User: The target is a bacterial BetI-type transcriptional repressor C-terminal domain-containing protein.

Target sequence: MGLLLQPEIWENIRRLLQDFFDRAIIQFEQLFADIGVENPATEARILAALFDGISIHYMVDKENYPIEQIKDTLISKYSRENLLNK

Starting minibinder: METKLTKFIKSFFDFLEEAVEILENPDEEDAIEELEELFEENKPVGEASFFLYIFYKQIKKEKKQ

All structures and binding outcomes here are computed predictions, not assay results.

With the starting design as the reference, does the binder mutation Phe50→Leu give tighter or looser binding?

Expert: Neither; predicted affinity is about the same, so the reference stays. In the binder's fourth helix, leucine loses packing against target Phe21 and Asp52 but keeps Leu17, Phe20 and the backbone hydrogen bond to Asp52. The ring seems dispensable.

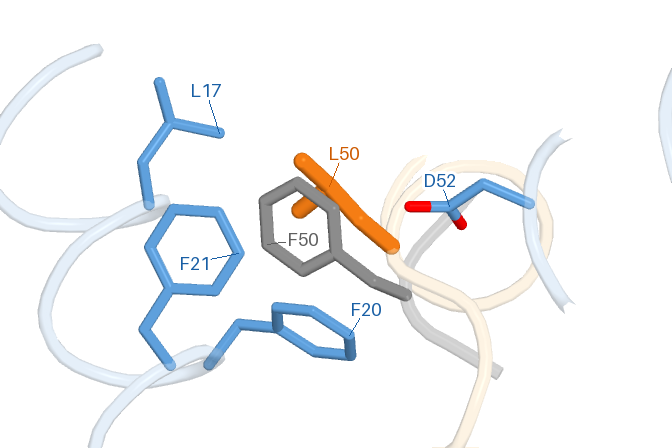
Phe50→Leu, old side chain gray and new orange, with target Leu17, Phe20, Phe21 and Asp52 in blue. These views use one predicted model apiece and draw its polar contacts as dashes; the text follows the consensus of the predictions, so the two can differ.

User: If Ile9→Thr + Phe12→Val + Leu16→Gln were the only changes, would binding hold?

Expert: No, it is predicted to decrease. These first-helix positions lose target Ile54, Tyr58 and Tyr78, although Thr9 reaches target Leu74 and Ile75. Smaller or polar side chains probably cover this hydrophobic surface poorly.

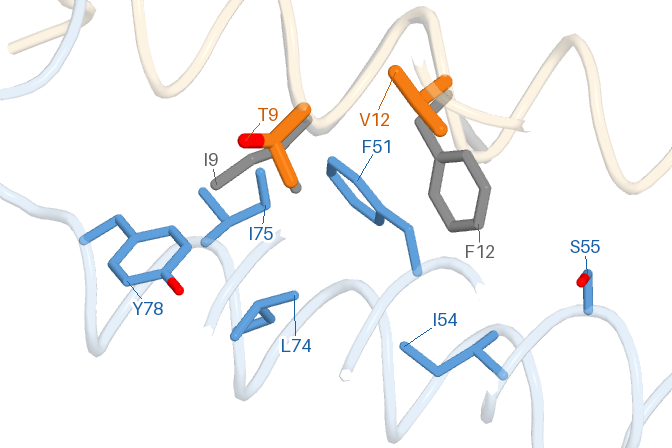
Ile9→Thr + Phe12→Val near target Phe51, Ile54 and Tyr78.

User: Is Thr6→Val + Glu24→Ser + Tyr53→Gln worth pursuing?

Expert: Yes, predicted binding improves, and this becomes the reference. Val6 only grazes target Ile75, Ser24 replaces a salt bridge to target Lys62 with a hydrogen bond, and Gln53 leaves target Phe20. Binder Glu17 gains a salt bridge to target Lys71, which may help, but no single mutation can be credited.

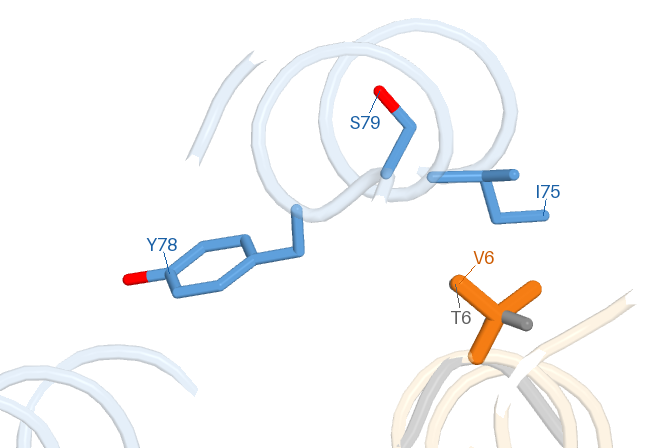
Thr6→Val near target Ile75, Tyr78 and Ser79.

User: I'm thinking about Phe8→Gln + Val20→Thr + Phe50→Pro. Worth it?

Expert: Probably not; binding is predicted to fall. Gln8 loses target Gln27 and Phe51, while Thr20 adds target Met59. Proline has no amide hydrogen to donate, and binder positions 50 and 51 both lose their backbone bonds to target Asp52, plausibly part of the cost.

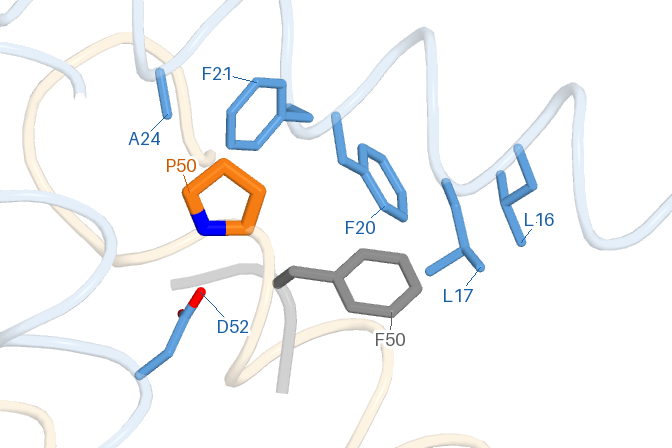
Phe50→Pro near target Leu17, Phe20 and Asp52.

User: Does Phe13→Leu + Leu16→Lys + Glu17→His undermine what the reference does well?

Expert: Yes, predicted binding drops sharply. The original residues cover target Ile54, Tyr58 and Ile67 and pair with Lys71. The variant cannot be placed reliably, so its contacts are unknown; burying lysine's charge is one possible problem.

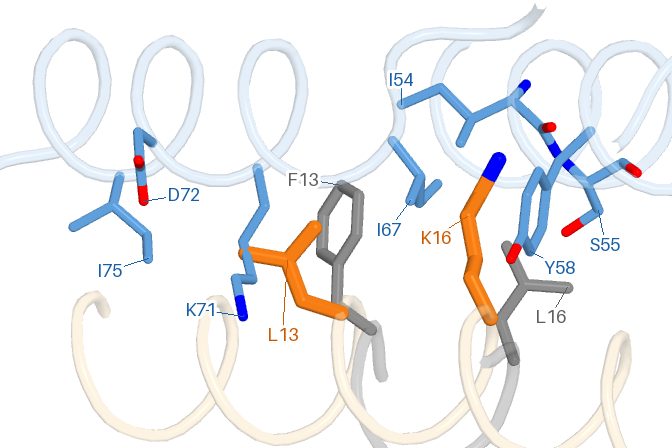
Phe13→Leu + Leu16→Lys overlaid on the earlier pose, near target Ile54, Tyr58 and Ile67.

User: Is the Phe50→Met variant tighter or looser than the reference?

Expert: Tighter, by prediction, and it becomes the reference. Methionine lets go of target Leu16 but keeps Leu17, Phe20 and the backbone bond to Asp52. Its flexibility may help other residues settle: binder Phe12 gains target Ile54, binder Leu16 gains target Met59, and binder Gln53 bonds to the backbone of target Phe20.

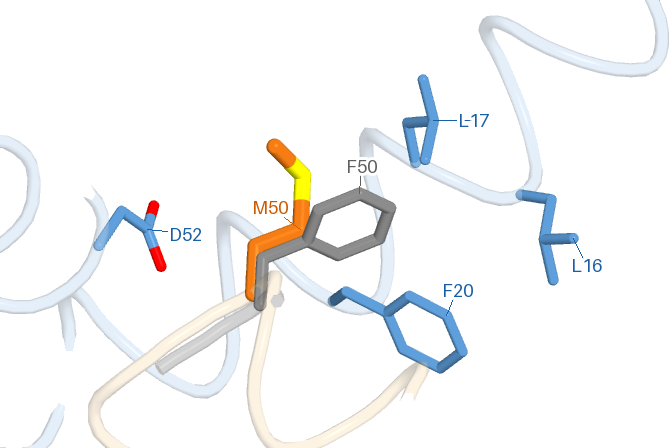
Phe50→Met near target Leu16, Leu17, Phe20 and Asp52.

User: With Leu52→Lys as the only difference, would binding stay the same?

Expert: No, a large decrease is predicted. Leucine in the fourth helix rests against target Ser55, whereas lysine finds no lasting partner, and binder Leu16 loses target Ile54 and Met59. A charge here probably disturbs nearby packing.

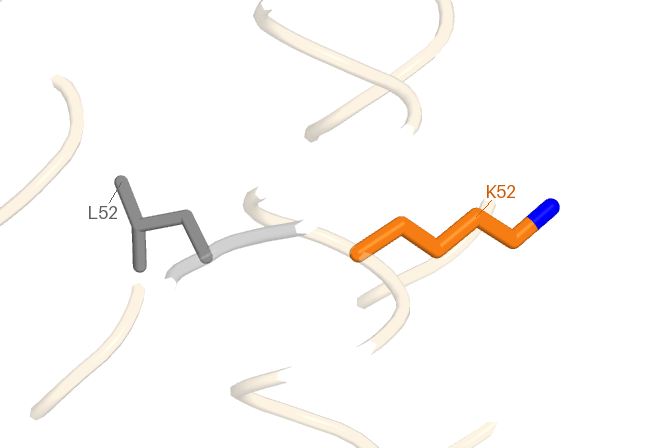
Leu52→Lys, with the old binder overlaid on the new pose and no target residue close enough to draw.

User: Is Glu47→Val worth pursuing for binding?

Expert: No, modelled binding is far worse. This third-helix glutamate only brushes target Arg23, Ala24 and Gln27, and valine actually packs against Ala24, so local contacts don't explain the drop. Binder Phe12 and Leu16 both lose target Ile54, suggesting an indirect effect.

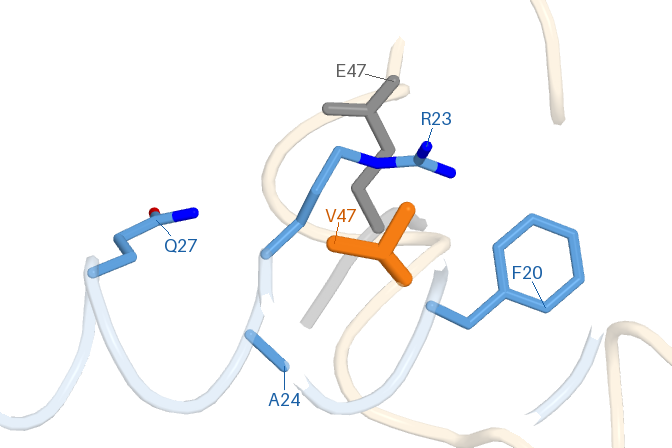
Glu47→Val near target Arg23, Ala24 and Gln27.

User: How about Leu16→Trp for this round? Worth it?

Expert: Probably not; binding is expected to weaken. Tryptophan keeps target Ser55, Tyr58 and Met59 and bonds to the Ser55 backbone, but loses Ile54. The bulky ring likely fits less snugly than leucine.

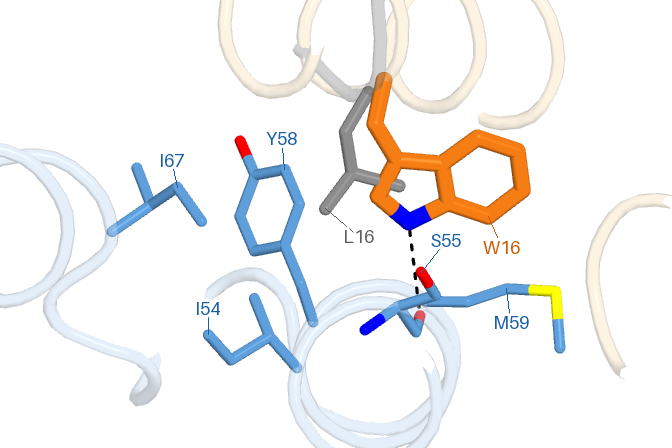
Leu16→Trp near target Ile54, Ser55, Tyr58 and Met59.

User: Does Phe13→Tyr undermine the reference?

Expert: Yes, severely in the prediction. Phenylalanine nestles among target Ile54, Ile67, Ile70, Lys71 and Leu74. Tyrosine hydrogen-bonds to target Glu68 but abandons Ile54, Ile70 and Leu74. Its hydroxyl apparently draws the ring out of a pocket that suits nonpolar groups.

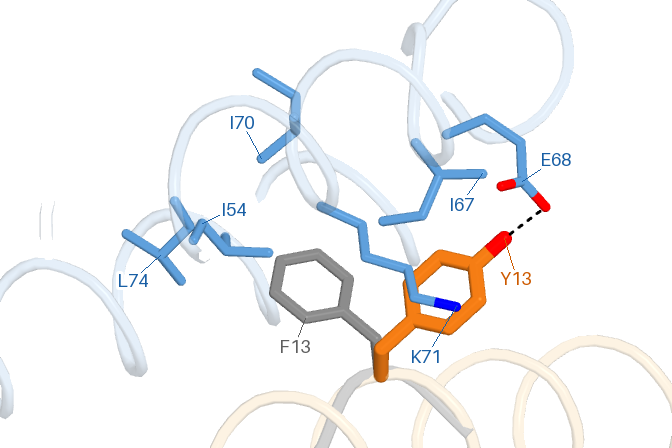
Phe13→Tyr near target Ile54, Glu68, Ile70 and Leu74.

User: Does Leu5→Gln make a tighter or a looser binder?

Expert: Much looser, as modelled. Early in the first helix, leucine touches target Leu31, Phe32, Ile35 and Tyr78; glutamine keeps only the last two. A polar amide seems ill suited to this greasy patch.

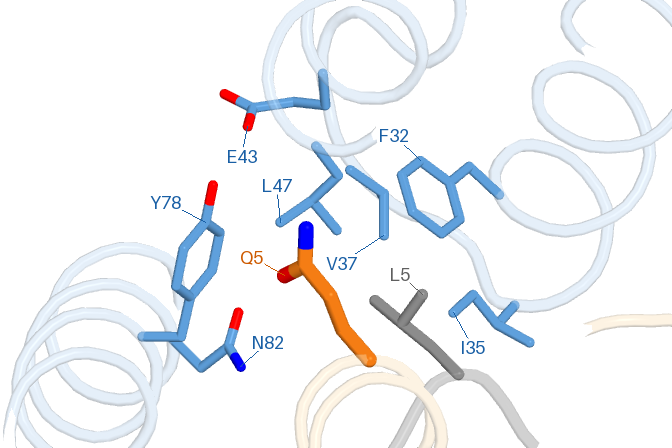
Leu5→Gln near target Phe32, Ile35 and Tyr78.

User: If only Phe8→Trp changed, would binding remain the same?

Expert: No, it is predicted to fall steeply. Tryptophan retains target Phe28, Leu31 and Phe51 and adds a hydrogen bond to Gln27. Farther along the helix, however, binder Phe12 and Leu16 lose target Ile54, so the larger ring may wedge the helix away.

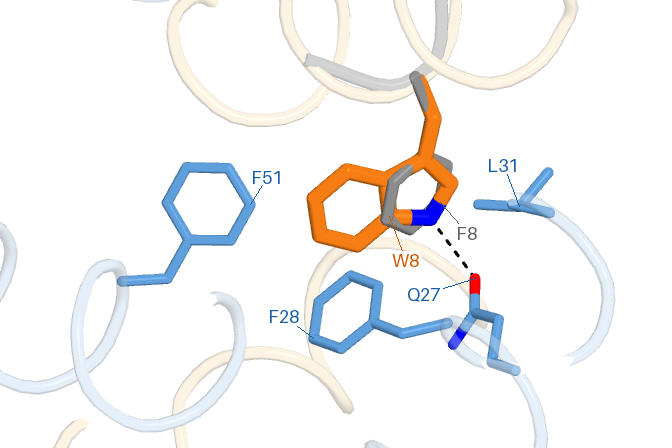
Phe8→Trp near target Gln27, Phe28, Leu31 and Phe51.

User: Is Ala48→Gly + Met50→Pro + Lys57→Glu worth pursuing?

Expert: No, computed binding is much weaker. All three positions disengage: 48 from target Phe28 and Phe51, 50 from Leu17, Phe20 and Asp52, and 57 from Phe20. Glycine and proline may unsettle the helices, though individual effects can't be separated.

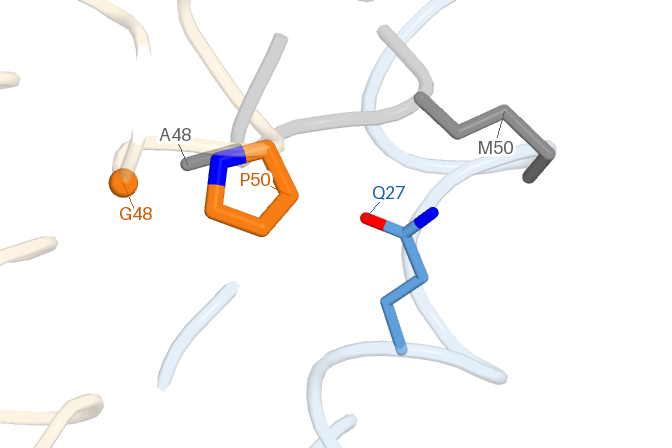
Ala48→Gly + Met50→Pro near target Gln27, with the old binder overlaid on the new pose.

User: I'm considering Thr3→Gly. Worth it?

Expert: Probably not; predicted binding declines. Threonine in the binder's opening loop leans on target Ile35 and Arg80. Glycine, lacking a side chain, holds neither, which likely loosens this edge of the interface.

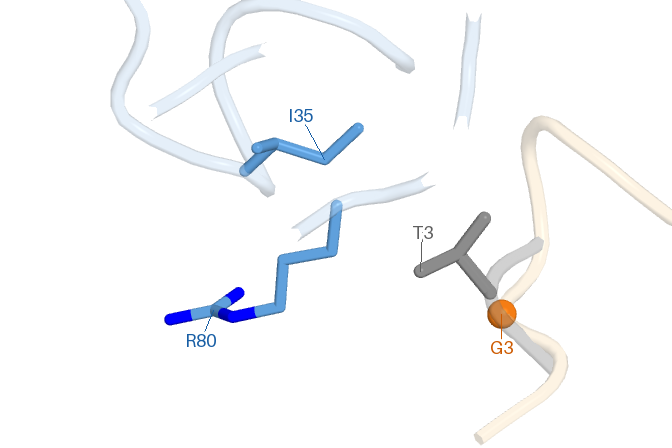
Thr3→Gly near target Ile35 and Arg80.

User: Does Lys4→Arg + Phe8→Gln + Ala48→Gly undercut the reference?

Expert: Yes, by a wide predicted margin. Arg4 gains packing with target Leu31 and a salt bridge to Asp34, but Gln8 and Gly48 largely withdraw from target Phe28 and Phe51. The new charge pair apparently cannot repay the lost hydrophobic contact.

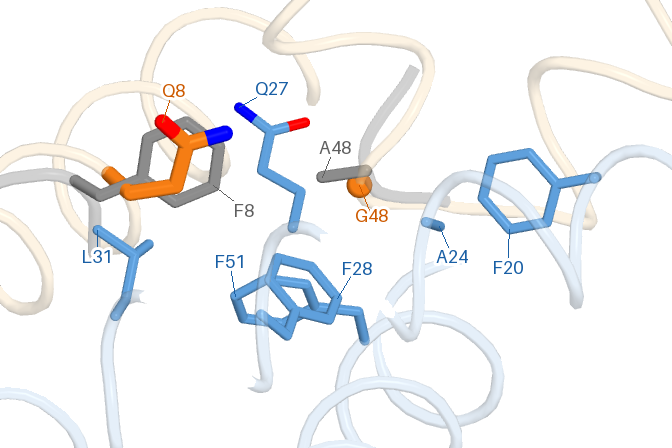
Phe8→Gln + Ala48→Gly near target Phe28, Leu31 and Phe51.

User: Is Leu16→Phe + Glu47→Ala + Ser49→Gly tighter or looser?

Expert: Far looser in the prediction, and the binder shifts position. Phe16 trades target Ile54 for Leu17, Ala47 meets target Phe20, and Gly49 loses the loop's hydrogen bond to target Asp52. Any of the three could contribute.

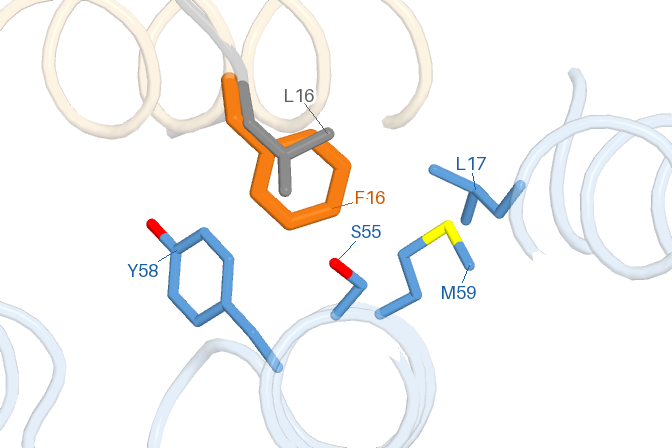
Leu16→Phe near target Leu17, Ser55, Tyr58 and Met59, with the old binder overlaid on the new pose.

User: Would binding be unchanged with just Glu47→Pro + Phe51→Leu + Leu52→Phe?

Expert: No, a large loss is expected. Pro47 gains packing around target Ala24 and Phe28, and Phe52 moves from target Ser55 to Met59. Binder Leu51 gives up the backbone bond to target Asp52 and close contact with Ser55, Ile56 and Met59, which may outweigh those gains.

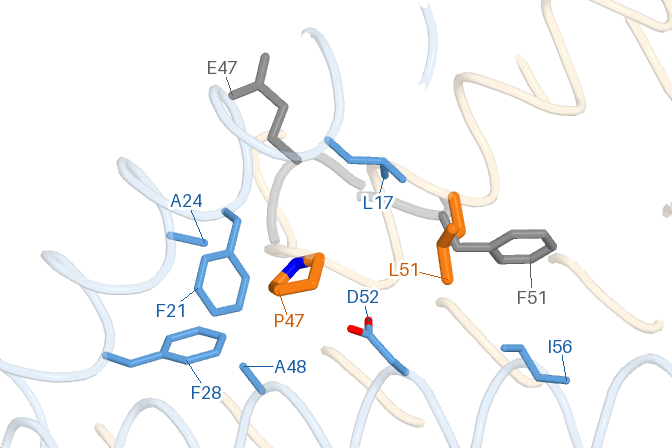
Glu47→Pro + Phe51→Leu near target Ala24, Phe28, Asp52 and Ile56, with the old binder overlaid on the new pose.

User: Is Phe8→His worth pursuing?

Expert: No, it is predicted to bind worse. Histidine keeps target Phe28 and Leu31 but misses Phe51. Its smaller, more polar ring probably underfills the site.

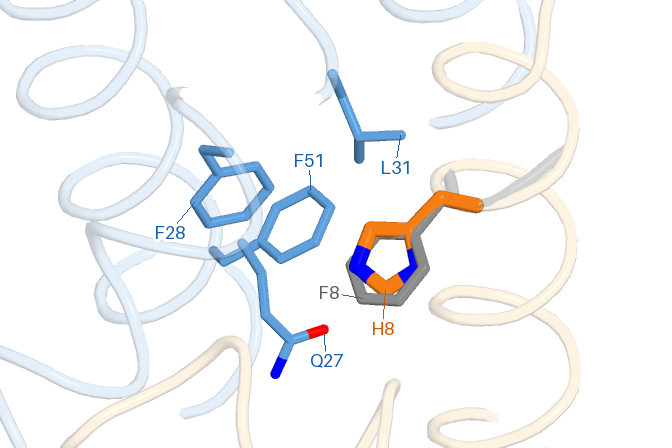
Phe8→His near target Phe28, Leu31 and Phe51.

User: Which design comes out best, and what does this target want?

Expert: The best carries Thr6→Val + Glu24→Ser + Phe50→Met + Tyr53→Gln. It is predicted to bind far better than the start, with a confidently modelled interface.

Final sequence: METKLVKFIKSFFDFLEEAVEILSNPDEEDAIEELEELFEENKPVGEASMFLQIFYKQIKKEKKQ

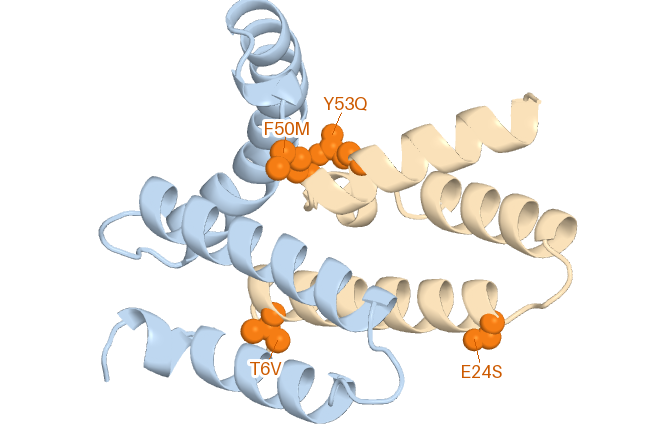
The final complex, target pale blue and binder pale orange, with mutated side chains as orange spheres.

The predictions favor a closely fitted nonpolar face on the binder's first helix: Leu5 against target Leu31 and Phe32, Phe8 against target Phe28 and Phe51, Phe13 in the pocket of target Ile54, Ile70 and Leu74, and Leu16 against target Ile54 and Tyr58. Binder Ile9 and Phe12 fill in between, and Thr3 holds the edge.

In the binder's fourth helix, they favor flexible Met50 and nonpolar Leu52, with the backbones of Met50 and Phe51 bonded to target Asp52. Binder Glu47 is best retained despite its sparse contacts.

They disfavor polar or bulkier replacements on the hydrophobic face, even ones that add a hydrogen bond, and lysine at binder position 52. Glycine or proline at binder positions 47 to 50 also looks risky, though that evidence comes only from combined mutations.